# Minibinder design against a Verrucomicrobiota response regulatory domain

The target is a response regulatory domain-containing protein from Verrucomicrobiota, possibly just one domain of it.

Target sequence: MIQGNPTVSAPVKDAILLVDDEVPILEMYRSALSPHFEVSTASSVKDAQALLHTRSYKVVVADHMMPGGNGLSFLVRAREEYPGMARLLLTGYMKPEMMLRAVNEAAVFRYLLKPVPLADFIGAVKEAAKSVAN

Starting binder, a 65-residue helical design: QAREARRELRRAARRALVYLRRRKKELEEEEEEAEEDDEEQEEIRKKLKKTNESEEWVEKMLRSV

Folding the sequences together gives this model.
Amino acid sequence: MIQGNPTVSAPVKDAILLVDDEVPILEMYRSALSPHFEVSTASSVKDAQALLHTRSYKVVVADHMMPGGNGLSFLVRAREEYPGMARLLLTGYMKPEMMLRAVNEAAVFRYLLKPVPLADFIGAVKEAAKSVAN
Amino acid sequence: QAREARRELRRAARRALVYLRRRKKELEEEEEEAEEDDEEQEEIRKKLKKTNESEEWVEKMLRSV
């Protein structure tokens, strides 16, 4: 068996953005994902847009139900402005017309229906990050 | 380390439950104060639905960690 030299990779974790108005839920997601990713959080669409202007992310995860704007509309705009970033929609409910918008307009990598098991959540974010060319 | 990450997750989840249970009581009080305003009541019910879903998710996660 031939073994190649292990490549010492940089310790830099892929950057991801989590968007949800429930701040303690954001901190729980951060805690779950921080072993694998450099996690930024935003508690509003406005704050998420500001973060996207300041740096690049491989993945954005947005909760659908937020005051002042919904996550799906935010992801549609994110597709237009940041087409190379993978988009995940997290929601407690999905009507057929919302599903069509997620696929056709936002081109989400995946949507996740709450309650999603923790392992599935982490796995989906990892798969989304792998889908982004680098 | 995995043990430290798991402890931090449990701590964050417990904080989220405290928040969610308090938020639920606040929304229930707001619902009672809204009485005959149908549009306001519907908005509060949507917020309650999200809060309940989040609470269930956090409780399920705590049992699995």

The target's site includes an acidic cluster (D20, D21, E22, D63), a largely nonpolar helix face (P24, I25, M28, Y29, A32), and the K114–P117 loop leading into L118 and F121.

All structures and outcomes here are computed, and none has been tested experimentally. Each trial makes swaps in the baseline, the best binder so far, and is compared with it.

## Trial 1: L9K+S54T

The predicted affinity of L9K+S54T comes out behind the baseline. Binder L9 rests on target A32, and binder S54 hydrogen-bonds to target E22. Lysine may suit that nonpolar contact poorly, but the variant has no reliable pose to show which swap matters.

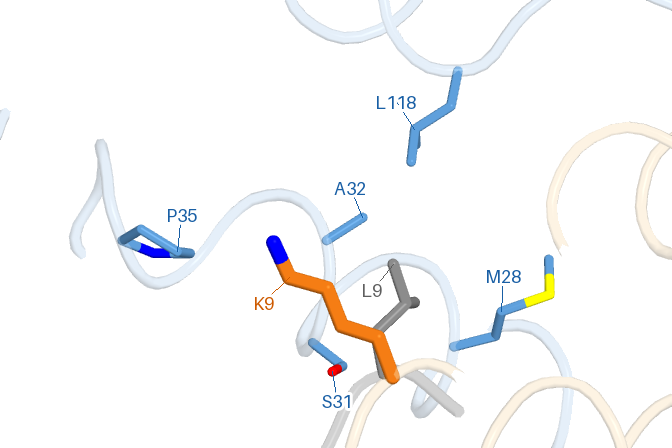
L9K near target S31, A32 and L118, with the old side chain gray, the new one orange and target residues blue. These views use one predicted model apiece and draw its polar contacts as dashes; a bond that most other predictions lack is treated as absent in the text.

## Trial 2: A5L+L20K

A5L+L20K is predicted to destabilize binding. Binder A5 only grazes target S31, as binder L20 does target E22 and I25. These faint contacts do not explain why the variant cannot be placed with confidence.

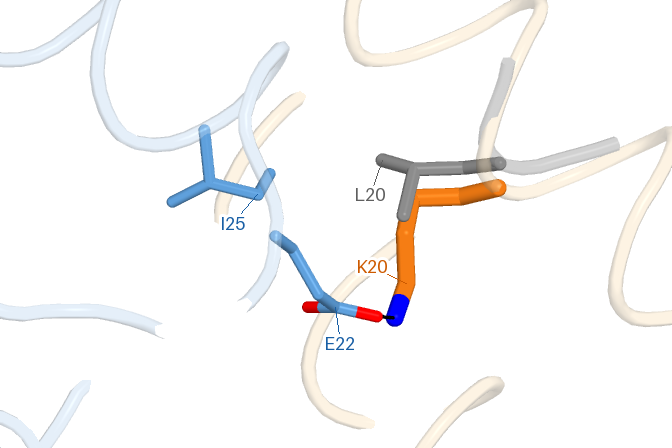
L20K beside target E22 and I25.

## Trial 3: Y19V+K50L

The modeled affinity with Y19V+K50L trails the baseline's. Binder Y19 lies against target P24, while binder K50 forms salt bridges with target D20, D21 and D63. No dependable pose emerges, plausibly because leucine cannot offset that concentrated negative charge, though the smaller valine may contribute.

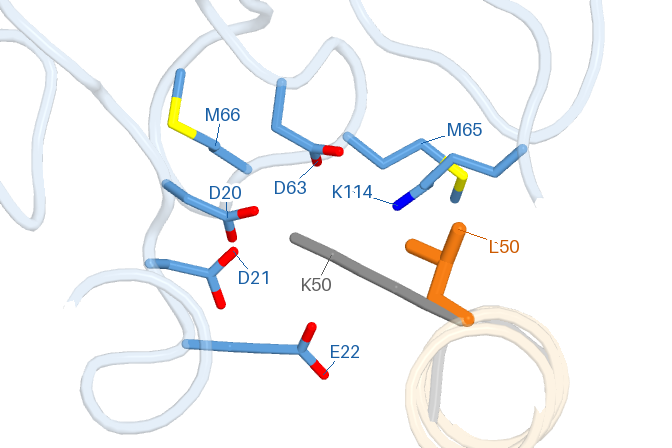
K50L, laid onto the earlier design's pose, with target D20, D21, D63 and M65.

## Trial 4: K60L+M61F

K60L+M61F likely means better binding, by prediction. Binder K60 hardly reaches target P115, whereas leucine sits against both P115 and P117. Phenylalanine keeps methionine's contacts with target M28 and L118 and adds F121. Binder W57 also trades target M28 for L90, K114 and F121. Fuller nonpolar packing probably explains the gain, and both swaps enter the baseline.

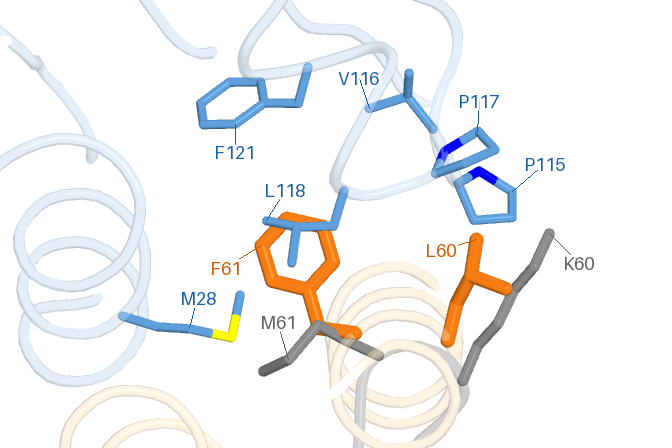
K60L+M61F with target M28, P115, P117, L118 and F121.

## Trial 5: E8N+V58I

E8N+V58I seems to leave predicted affinity lower. Binder E8 just brushes target S31, and binder V58 presses on target M28. Isoleucine's extra carbon might crowd that contact, but the pose is too uncertain to tell.

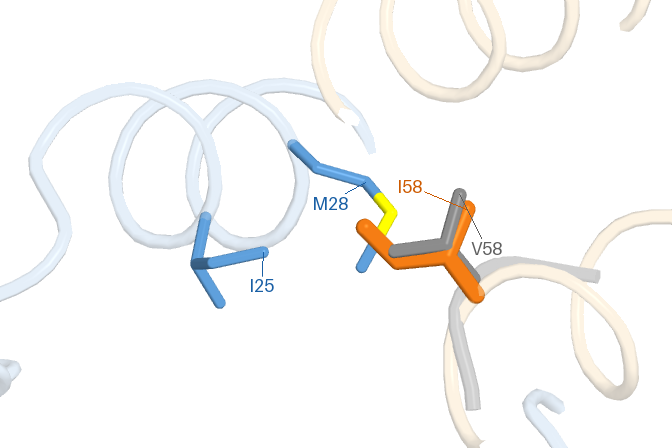
V58I next to target I25 and M28.

## Trial 6: A16P+L60D

When A16P+L60D is modeled, the complex is strongly destabilized and has no clear pose. Binder A16 meets target P24 from within the binder's first helix, which proline would likely distort. Aspartate also replaces binder L60's nonpolar cover of target P115 and P117 with a charge. Either could be costly.

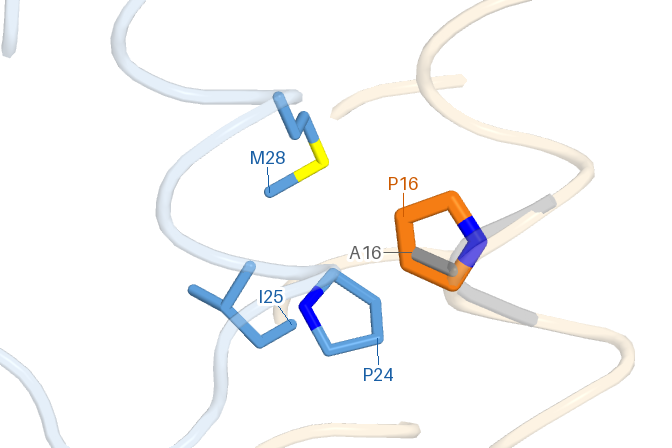
A16P facing target P24, I25 and M28.

## Trial 7: K50Y+W57Y

K50Y+W57Y falls behind the baseline in predicted affinity, with no settled pose. Tyrosine cannot reproduce binder K50's salt bridges. It also changes the shape and polarity at binder W57, which nestles among target Y29, L90, K114–V116 and F121. The two effects cannot be separated.

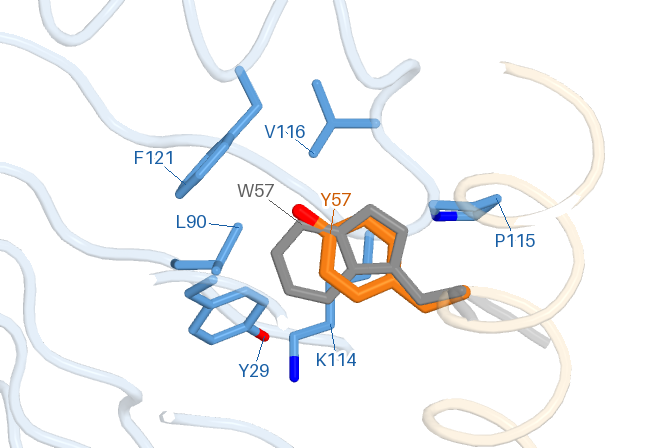
W57Y among target Y29, L90, V116 and F121.

## Trial 8: A5V+A16V

The predicted verdict on A5V+A16V is strongly destabilizing. Binder A5 is at the fringe near target P35, while binder A16 sits directly on target P24. Branched valine may be too bulky there and favors helices less than alanine, although no reliable pose confirms this.

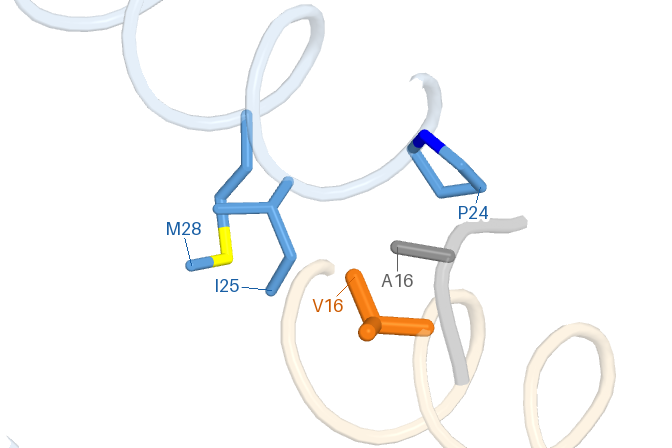
A16V facing target P24, I25 and M28.

## Trial 9: S54W+W57Y

The affinity computed for S54W+W57Y trails far behind the baseline's, and the binder's placement is uncertain. Binder S54 fits against target I25 and hydrogen-bonds to E22, a spot tryptophan probably overfills. Tyrosine again replaces the extensively packed binder W57, so neither swap can be singled out.

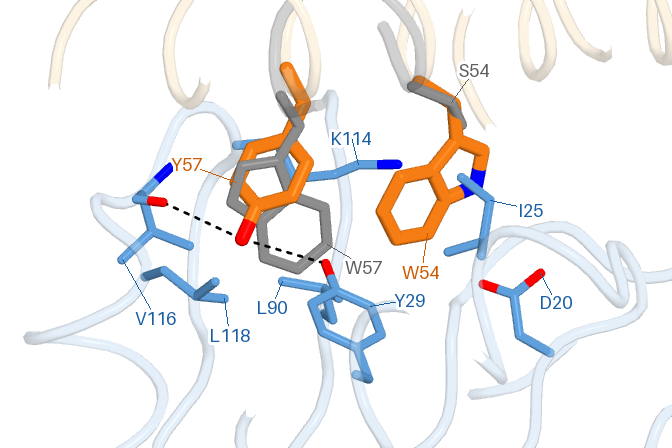
S54W+W57Y with target D20, I25, Y29 and K114.

## Trial 10: K49L+F61Q

For K49L+F61Q, the prediction is essentially no change. Binder K49 skims target Y93, whereas leucine contacts target M65. Glutamine keeps binder F61's contacts with target M28 and L118 and hydrogen-bonds to the V116 and L118 backbone. Both it and binder W57 lose target F121. Gains and losses may cancel, and the baseline stays.

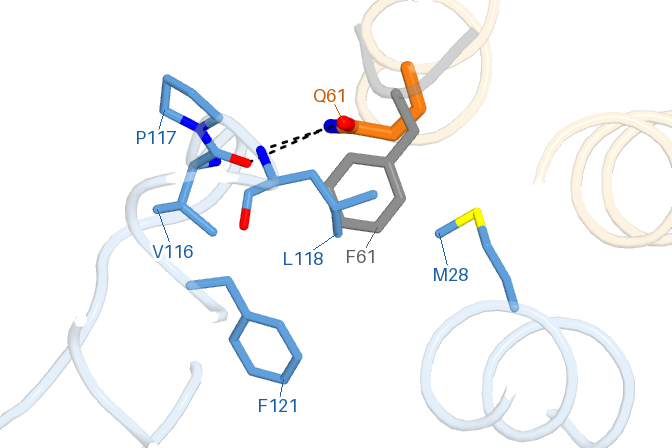
F61Q with target M28, V116, L118 and F121.

## Trial 11: L9V+L60F

L9V+L60F appears to leave modeled affinity about where it was. Valine keeps binder L9's packing on target S31 and A32, but loses L118 and the backbone hydrogen bond to S31. Phenylalanine covers target P115 and P117 as binder L60 does. Both positions seem to accept nonpolar groups of varying size. Neither swap is kept.

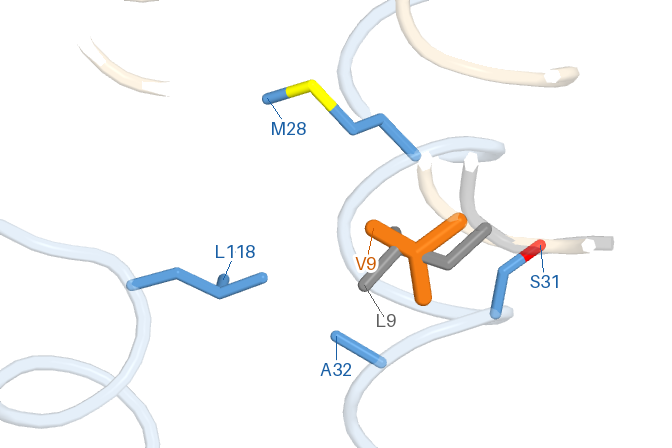
L9V near target S31, A32 and L118.

## Trial 12: L9M+F61E

With L9M+F61E, the modeled complex is about as stable as before. Methionine retains binder L9's packing and adds target M28, without the hydrogen bond to S31. Glutamate gives up binder F61's contacts with target M28 and F121 but hydrogen-bonds to the L118 backbone. Exposed backbone NH groups at the start of a helix suit such an acceptor, which may compensate. The baseline is unchanged.

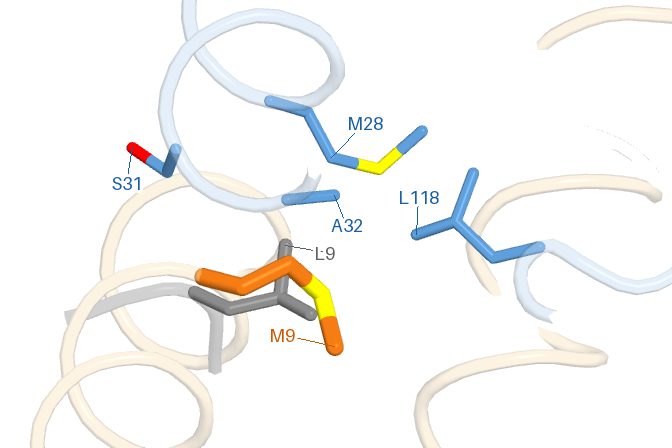
L9M with target M28, S31, A32 and L118.

## Trial 13: R23K+W57T

R23K+W57T comes out far ahead in predicted affinity. Binder R23 has no stable contact, but lysine forms a salt bridge with target E22. Threonine sheds binder W57's contacts with target Y29, L90, K114 and F121, keeping P115, V116 and the hydrogen bond to the V116 backbone.

Binder Y19, E53 and F61 now reach target E22, K114 and Y29, respectively. Removing the bulky ring may let the helices seat better, though the new salt bridge could matter as much. Both swaps join the baseline.

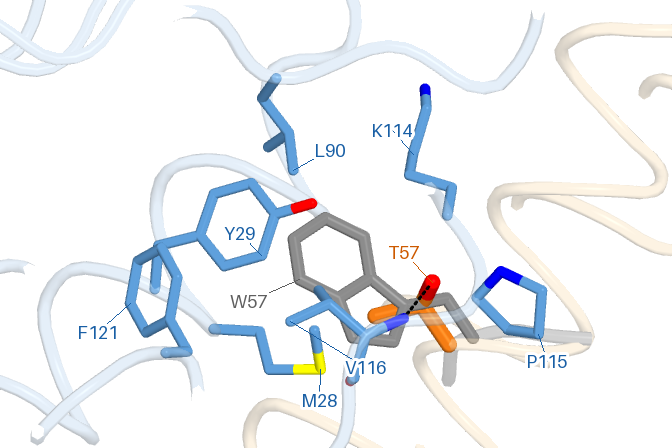
W57T with target Y29, L90, P115 and V116.

## Trial 14: A16Q+K23E

A16Q+K23E is predicted to destabilize binding severely, leaving no trustworthy pose. Glutamate turns binder K23's attraction to target E22 into likely repulsion. Glutamine, like proline and valine earlier, is larger than binder A16 and may not fit against target P24.

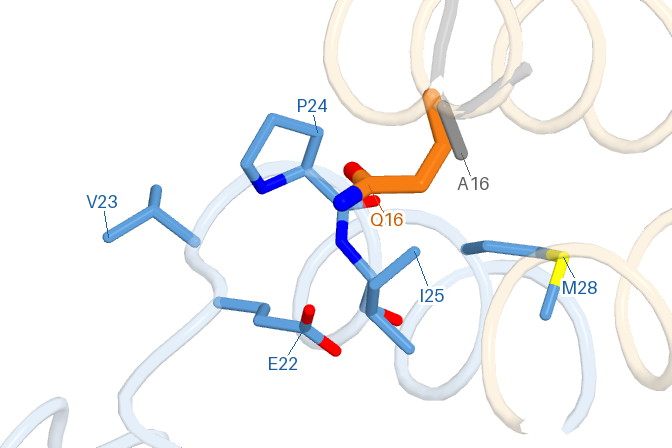
A16Q, laid onto the earlier design's pose, near target E22, P24 and I25.

## Trial 15: V58D+L60E

Predicted affinity with V58D+L60E falls far short of the baseline's, and the binder adopts a different pose. Binder V58 had covered target M28; aspartate instead contacts target L118 and hydrogen-bonds to its backbone. Glutamate loses binder L60's hold on target P115–P117 and finds no lasting partner. These nonpolar surfaces probably cannot repay the cost of burying acids.

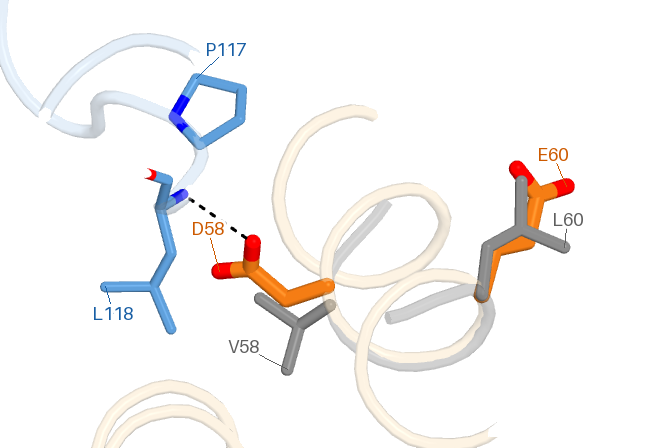
V58D+L60E near target P117 and L118, with the old binder laid onto the new pose.

## Trial 16: S54D+L60K

S54D+L60K is expected to bind about as well as the baseline. Aspartate exchanges binder S54's hydrogen bond to target E22 for a salt bridge with target K114, but sits near the like charges of E22 and D63. Binder K50 gains a salt bridge to target E22 while losing its hydrogen bond to the M65 backbone.

At binder position 60, lysine loses target V116 but still lies on P115 and P117, presumably through its long carbon chain. Neither swap is carried forward.

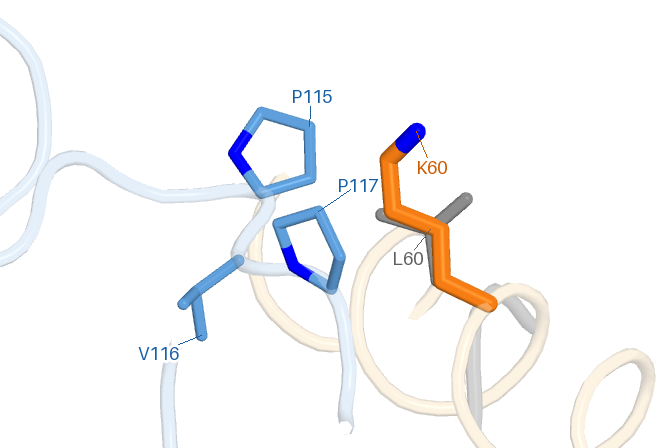
L60K over target P115, V116 and P117.

## Trial 17: K25G+S54N

K25G+S54N leaves predicted affinity about level. Binder position 25 has no persistent target contact before or after. Asparagine loses binder S54's packing on target I25 but hydrogen-bonds to both E22 and K114, apparently an even trade. The baseline stands.

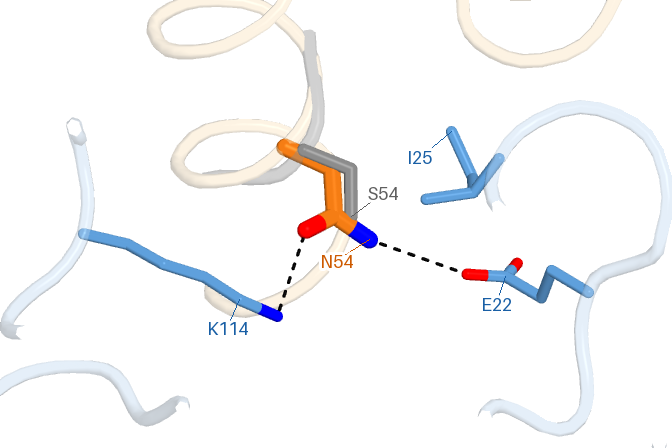
S54N with target E22, I25 and K114.

## The overall best design

The best design comes from trial 13 and carries R23K+W57T+K60L+M61F. Its modeled interface is confident, and its predicted binding is far better than the starting binder's.

Final sequence: QAREARRELRRAARRALVYLRRKKKELEEEEEEAEEDDEEQEEIRKKLKKTNESEETVELFLRSV

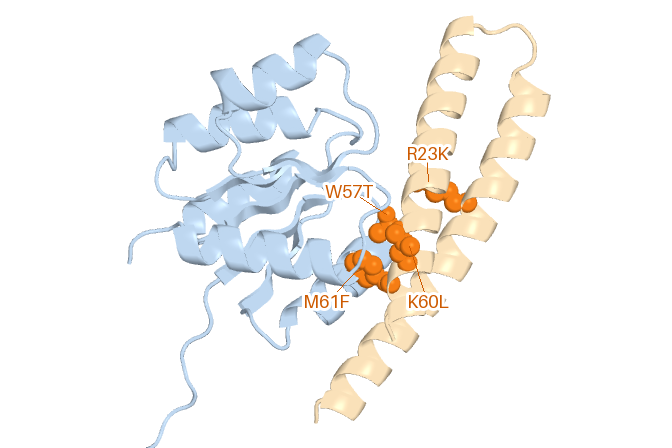
The final complex, with the target pale blue, the binder pale orange and side chains that differ from the start as orange spheres.

## What this target wants

Every swap was tested in a pair, so individual preferences are inferred. The predictions favor lysines facing the target's acids: binder K50 at D20, D21 and D63, and binder K23 at E22. They also favor nonpolar cover of the target's helix face, with small binder A16 on P24, binder A12, A13 and V58 on M28, and leucine, valine or methionine at binder position 9.

Along the target's K114–F121 stretch, the favored binder combination is compact T57 with L60 and F61. Position 60 also tolerates phenylalanine or lysine. With W57 present, position 61 accepts glutamine or glutamate, which hydrogen-bond to target backbone. Binder position 54 suits serine, asparagine or aspartate, although the threonine and tryptophan variants fare worse.

The predictions argue against enlarging binder A16, removing the positive charge at 23 or 50, placing tyrosine at 57, or putting acids at 58 and 60.